Designing a minibinder against a short-chain dehydrogenase/reductase

The target is a short-chain dehydrogenase/reductase family oxidoreductase from Enterobacterales, possibly just one domain of it. Its site is a strand running from G135 to S141, flanked by largely hydrophobic helix faces, with W145 just beyond.

Target sequence: MNFQNKVAVITGSTAGIGEAVAEQLHKHGAKVVIVSRSSEEAKQKAKQLSSQGQPAMGIGCDVSQPEQVRQMIDDVINYFGRLDYAVNNAGITGEHGKKITEQTVENWDKVIATSLSSVFYCLKYEIPQMMKMGGAIVNLSGSKWSGWHSWAGALHRR

Starting binder, 63 residues: MIYIPKSQFNKEKADEIVKALKEPPGKVSVMVFSDGDENDFVAEPIKKILKSIEGSVTFEVKN

Computed backbone of the complex, before any changes:
Amino acid sequence: MNFQNKVAVITGSTAGIGEAVAEQLHKHGAKVVIVSRSSEEAKQKAKQLSSQGQPAMGIGCDVSQPEQVRQMIDDVINYFGRLDYAVNNAGITGEHGKKITEQTVENWDKVIATSLSSVFYCLKYEIPQMMKMGGAIVNLSGSKWSGWHSWAGALHRR
Amino acid sequence: MIYIPKSQFNKEKADEIVKALKEPPGKVSVMVFSDGDENDFVAEPIKKILKSIEGSVTFEVKN
Repeated sequence: MNFQNKVAVITGSTAGIGEAVAEQLHKHGAKVVIVSRSSEEAKQKAKQLSSQGQPAMGIGCDVSQPEQVRQMIDDVINYFGRLDYAVNNAGITGEHGKKITEQTVENWDKVIATSLSSVFYCLKYEIPQMMKMGGAIVNLSGSKWSGWHSWAGALHRR
Repeated sequence: MIYIPKSQFNKEKADEIVKALKEPPGKVSVMVFSDGDENDFVAEPIKKILKSIEGSVTFEVKN
């Protein structure tokens, strides 16, 4: 596969599946944007990748905040001039499996903001940047793609 | 039950995602990778929102 000179934004890309996607895209020649709530962690990962190949960019962004998502996409366009791919993988650390009467309003709001609203915010600002040249957006949902399956694998490791 | 290292699991899932990005079904493709539930918490609202967009944006749910 060849992603040479394509620009890809991956949210939640300092660890887990997001990191693996960013590393694979970068290995295939993409310029990747590393995104985390921690600007420092995102910049550190981007610096590591830039030393090994194509330029990478690190951005701090809380994807539950729509103005931060807008600014993130603007920054990508200002720096790299295009957006070809996006992987929306941020969020999804809320508590699950509780009965409705045991679930807090705070946790519910957190899950909605990070797991659902954030996807809408990302799509809102990503899609317009792809209408001229084309592009593709992947949204990761569910436990199969969040890495909880790796928890079972880690438990077996010895 | 089959156990695999976390880093290998992440690498294998990343390969599936990267392949989907390279071979999109349309000019602007929006995909949701889910647990196979057609009523996925993310996919259903996004599908409805994207129905209001004319033309060249495609939507797909992957398992």

The binder pairs its first strand with that target strand and lays a helix on either side. All structures and effects here come from computation, not experiment. Each variant is built on the running best, and its edits are kept only if it does better.

Adding F33H, P45A and I49R to the binder should make binding weaker. In the first strand, histidine keeps the backbone hydrogen bonds but loses phenylalanine's contacts with target V138 and W145. In the second helix, A45 still meets target L116, while R49 gives up target F120. Polar side chains probably suit these greasy patches poorly.

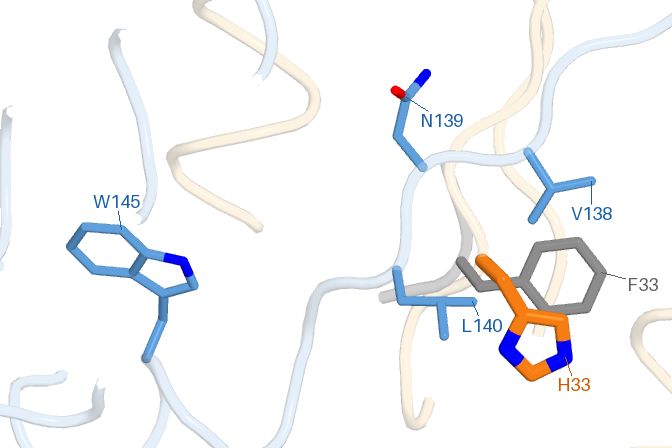
F33H near target V138, L140 and W145, with the old side chain gray, the new one orange and target residues blue. Each close-up shows one of several predicted models, with close polar atoms joined by dashes; the text follows the consensus of the predictions, so the two can differ.

Consider K6E, D15K and I53L, which together are predicted to improve binding. The two charge reversals in the first helix only graze the target. In the second helix, leucine reaches target I127, where isoleucine had no steady partner. That hydrophobic contact is a plausible cause, though not an isolated one. All three edits enter the running best.

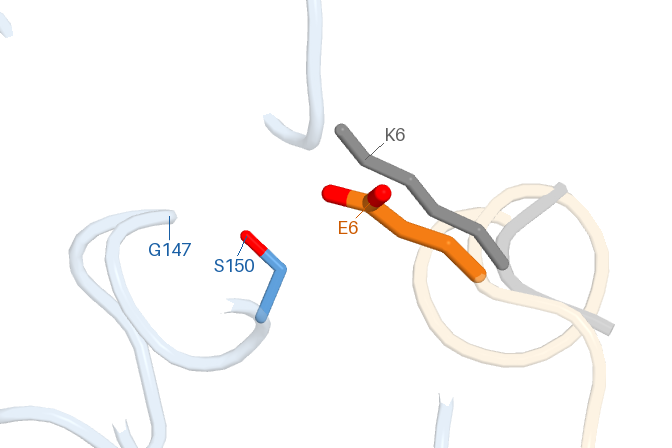
K6E with target G147 and S150.

It would seem that Y3G, V30I and G36D leave predicted affinity far lower. Glycine removes the binder loop's contact with target L155 and R158, I30 adds target I127 to its strand contacts, and D36 finds no partner. Binder E16 also loses target W145. Moving glycines in and out of loops may disturb the backbone.

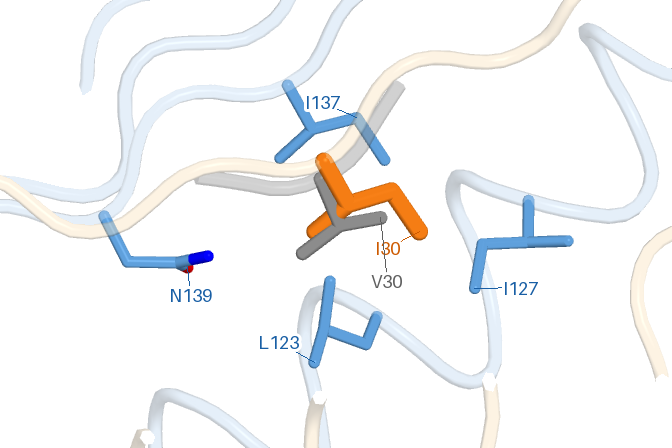
V30I with target L123, I127 and I137.

The Y3Q, F9T and K15S variant, set against the running best, is predicted to be a roughly equivalent binder. Q3 also loses target L155 and R158, so those contacts look dispensable. In the first helix, T9 drops a faint contact with target K144, and S15 makes a backbone hydrogen bond to target Q24. The edits are not kept.

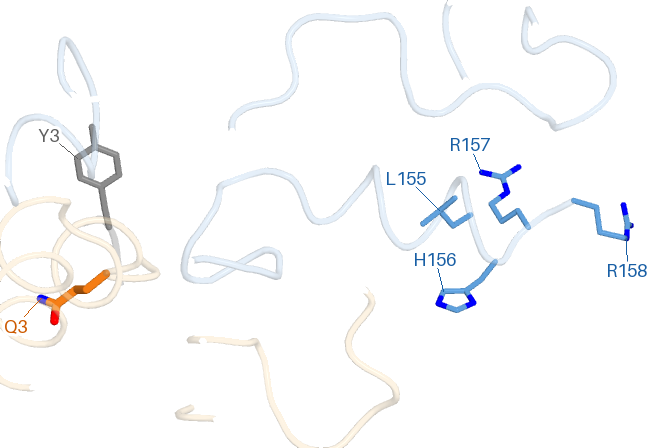
Y3Q with target L155 and R158.

Note that K13L with F41M weakens predicted affinity. L13 keeps target I17 and W145 and removes a positive charge near target K144, which sounds helpful. However, loop residue 41 trades target I112 and L116 for W108 and V111, and binder E16, I17 and F33 all lose target W145. These losses may outweigh the relief.

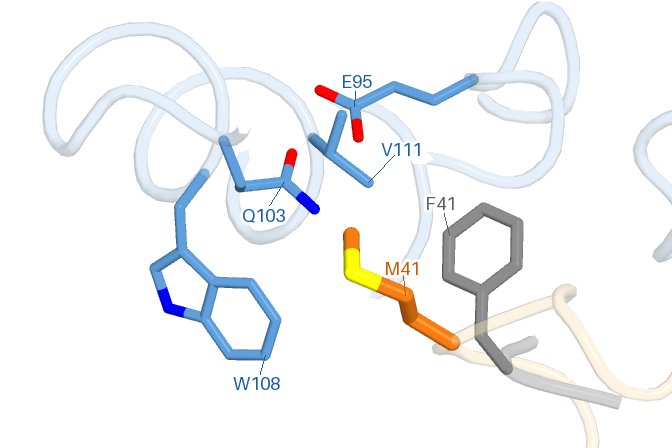
F41M with target W108 and V111, the old binder laid onto the new pose.

As a result of V30T, F33L and V42I, predicted affinity decreases sharply. The more polar T30 loses target L123, and L33 loses target W145. In the second helix, I42 moves from target V119 and S141 to S115 and L116. Hydrophobic packing seems to suffer on both sides of the strand.

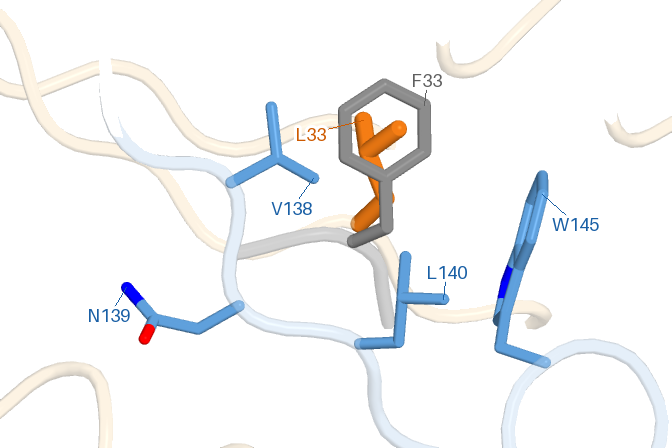
F33L with target V138, L140 and W145.

Adding I4L, V28S and F33Y should make binding much weaker. Position 4 has no steady contact either way. At the start of the strand, S28 exchanges packing against target M130 and M131 for a hydrogen bond to the M130 backbone. Y33 loses target V138 and W145, and the binder shifts. Even one extra hydroxyl may fit badly here.

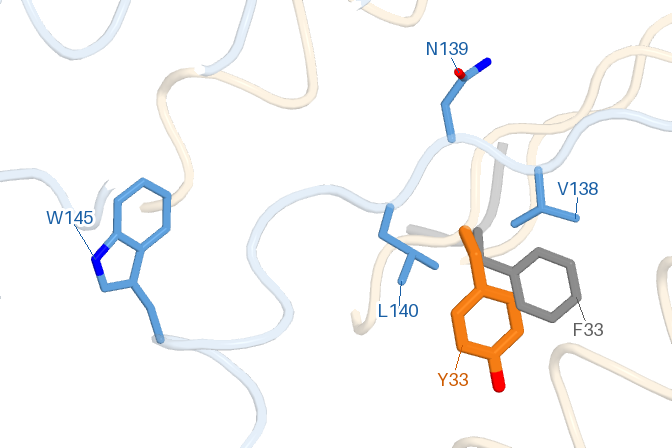
F33Y with target V138, L140 and W145.

Consider K11N, I17L and F33Q, which are expected to worsen binding greatly. Position 11 stays peripheral. In the first helix, L17 loses target V138 and W145, while Q33 also loses V138. Binder positions 17 and 33 share a hydrophobic patch, where shape probably matters as well as greasiness.

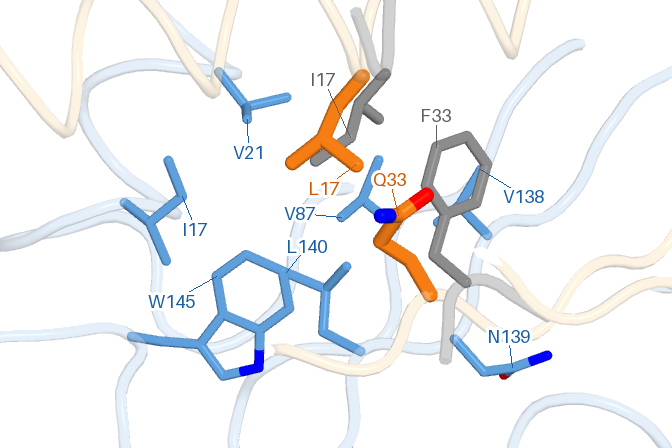
F33Q and I17L with target V21, V138, L140 and W145.

It would seem that F9I and V28S leave computed affinity lower. I9 loses only a glancing contact with target K144, but S28 lets go of target M130 and M131 altogether. The binder shifts, as it did with the earlier V28S, suggesting that valine helps anchor this end of the strand.

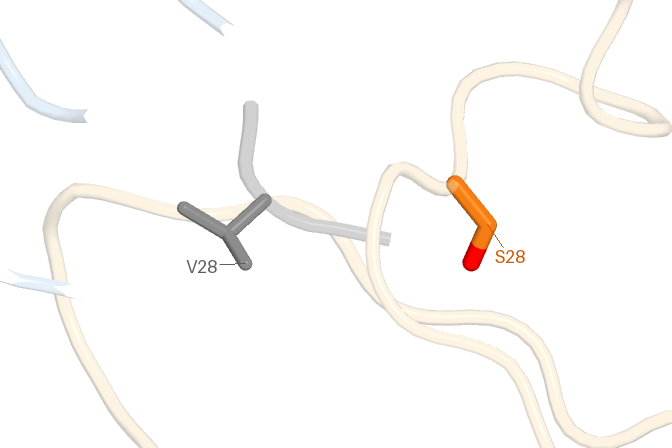
V28S, with the old binder laid onto the new pose and no target residue close enough to draw.

The M1K, K27Y and N63W variant is modelled as a weaker binder than the running best. Binder position 1 remains unengaged, and Y27 makes a backbone hydrogen bond with target G135. At the binder's tail, W63 loses a backbone hydrogen bond to target K144. The pose moves, but these small contact changes explain little.

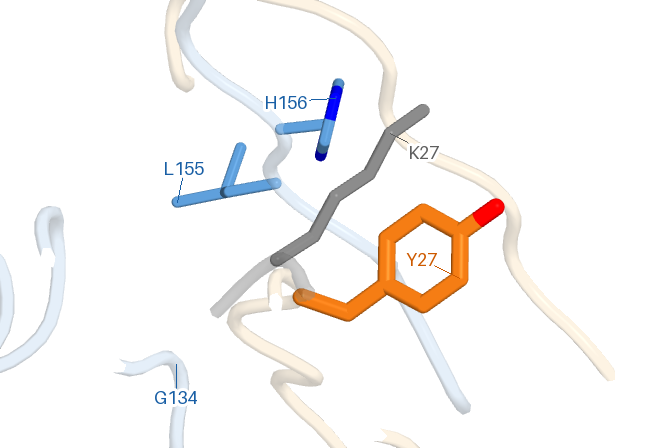
K27Y with target G134, L155 and H156.

Note that F33H, V42Y and P45M greatly weaken predicted affinity. H33 again loses target V138 and W145. Y42 gives up target V119 for contacts with S115 and L116, including a hydrogen bond, while M45 stays on L116. The bulkier side chains may push the second helix aside, consistent with the shifted pose.

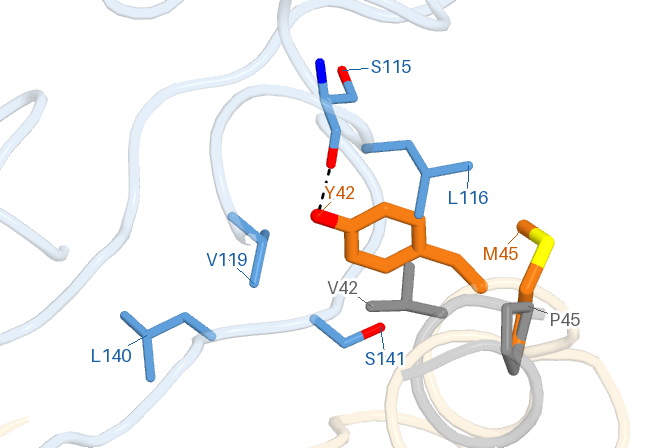
V42Y and P45M with target S115, L116 and V119, the old binder laid onto the new pose.

As a result of N10Y, K22I and V42I, expected affinity falls steeply. At opposite ends of the first helix, Y10 keeps target G16 and I17, and I22 keeps target M1 and F3. I42 again leaves target V119, and binder V30 again loses target L123, hinting that space at position 42 is tight.

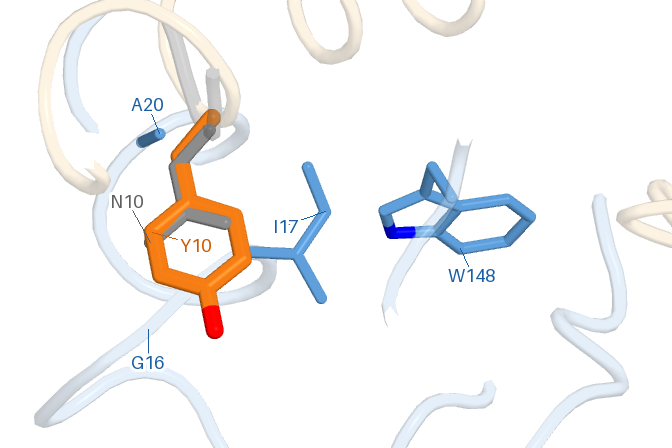
N10Y with target G16, I17 and A20.

Adding E16K, K27G and F33L should make binding weaker. K16 loses target W145, and G27 bonds to the backbone of target G135. This time L33 keeps all of phenylalanine's partners, but binder I17 loses target V138, as it did with the earlier F33L. The ring may help organize its neighbors.

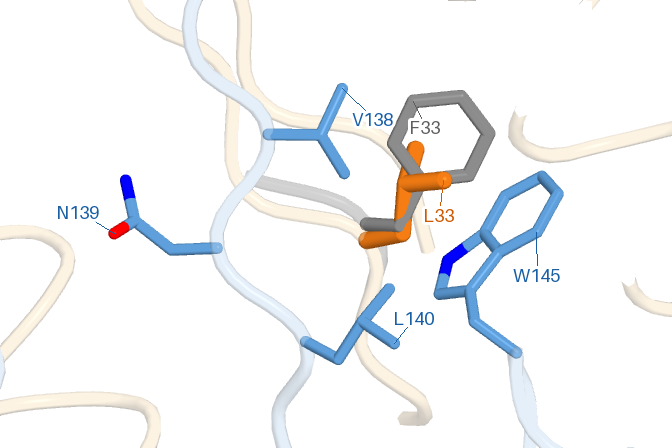
F33L with target V138, N139, L140 and W145.

Consider E6K and V32I, which are predicted to worsen binding. Restoring lysine removes faint contacts with target G147 and H156. In the strand, I32 presses more closely against target N139 and S141, but binder V30 loses target L123 and binder F41 loses target L116. The extra bulk may be dislodging nearby side chains.

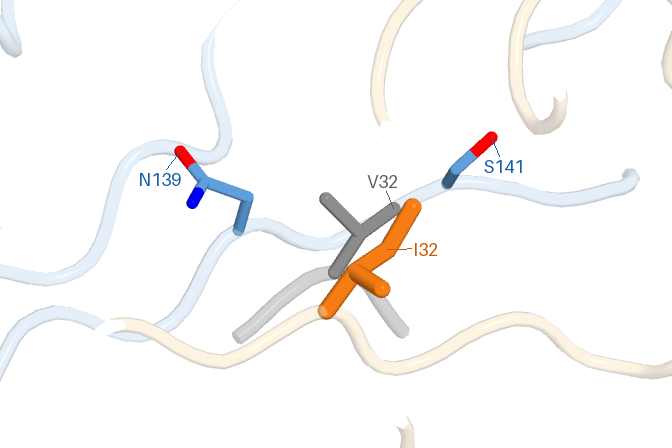
V32I with target N139 and S141.

It would seem that E16R, I17K and M31W leave predicted affinity far lower. No reliable pose emerges, so the new contacts are unknown. Previously, E16 lay against target W145, M31 against target V138, and I17 amid target V21, V138, L140 and W145. Burying a lysine there would be costly, and tryptophan may crowd the strand.

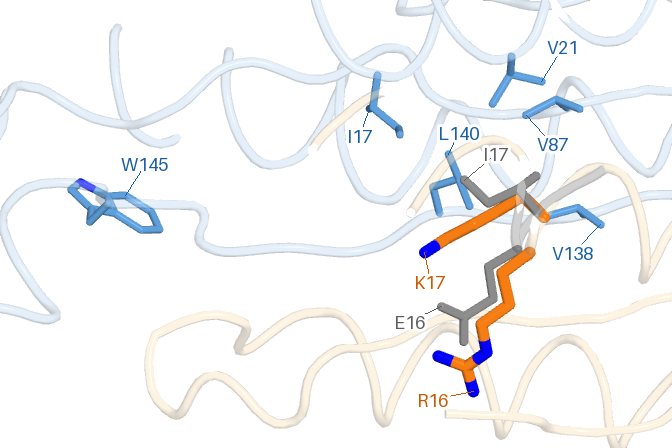
I17K and E16R with target V21, V138, L140 and W145.

The K22D and S34V variant, set against the running best, is a stronger binder by prediction. D22 still rests on target M1 and F3, and in the loop after the strand, V34 keeps the backbone hydrogen bond to target W145. Two hydrogen bonds elsewhere disappear, so the contacts do not explain the gain. Both edits join the running best.

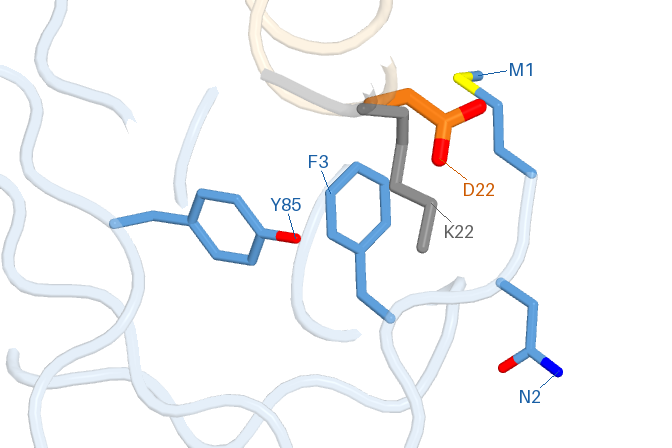
K22D with target M1, N2 and F3.

Note that D22N, K27S and D40P sharply weaken modelled affinity. N22 and S27 keep their partners. Proline, however, cannot supply loop residue 40's hydrogen bond to target S141, and binder V34 and D35 lose theirs to target W145 and S143. A reshaped loop is a likely explanation.

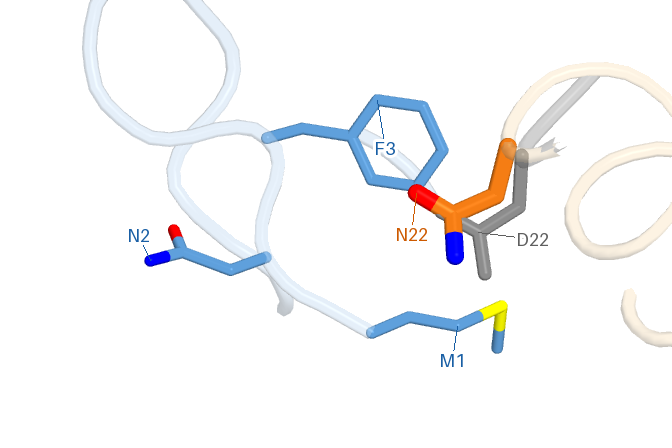
D22N with target M1, N2 and F3.

As a result of N10F, K19A and F33M, predicted affinity decreases greatly. F10 keeps target G16 and I17, and A19 remains marginal. M33 loses target W145, while binder I17 loses target V138 and binder V34 loses its bond to W145. Flexible methionine seems a poor substitute for a flat ring.

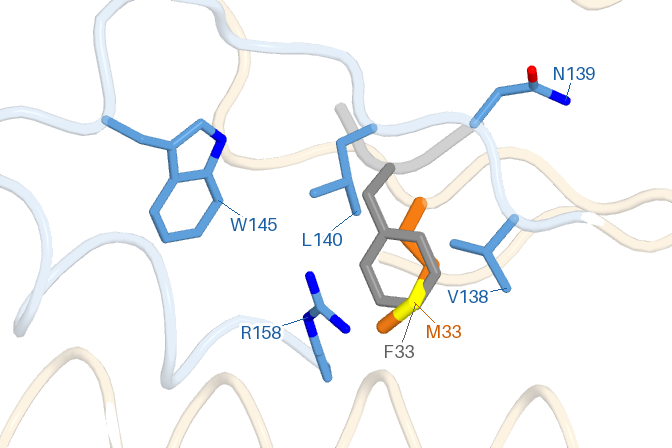
F33M with target V138, L140 and W145.

Adding F9Y, L50V and V57M should make binding weaker. Y9 gains target H149, V50 remains barely engaged, and M57, in the second strand, gains target I127. Meanwhile binder K13 and I17 lose target W145. Peripheral gains apparently do not repay central losses.

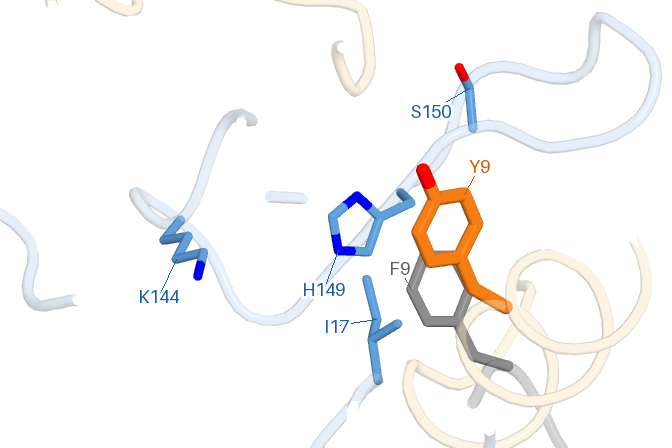
F9Y with target K144, H149 and S150.

The best design overall carries K6E, D15K, K22D, S34V and I53L, and is predicted to bind better than the start, with a confidently modelled interface.

Final binder: MIYIPESQFNKEKAKEIVKALDEPPGKVSVMVFVDGDENDFVAEPIKKILKSLEGSVTFEVKN

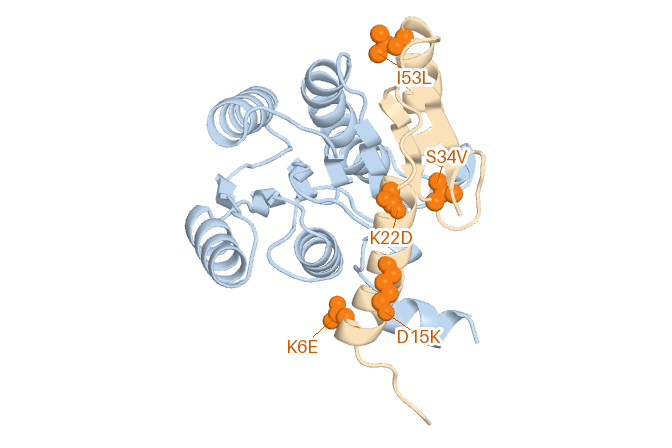
The final complex, with the target pale blue, the binder pale orange and side chains that differ from the start as orange spheres.

The predictions favor a binder whose residues 27 to 33 pair with the target strand, with closely fitted hydrophobic side chains on both sides. On one side, binder I17, L21 and F33 together cover target V21, L25, V138, L140 and W145. Every variant replacing F33 fares worse, although none changes it alone. On the other side, the predictions favor compact valines at 28, 30 and 42, phenylalanine at 41 and leucine at 53, covering the target from I112 to M131. In the binder's loop, D35 and D40 supply hydrogen bonds to target S143 and S141.

Positions 3, 9 and 15 appear to tolerate polar side chains, and the best design has acidic residues at 6 and 22 and valine at 34. The predictions argue against charge or polarity in the hydrophobic patches, extra bulk at 32 or 42, proline at 40, and edits that pull the binder away from target W145.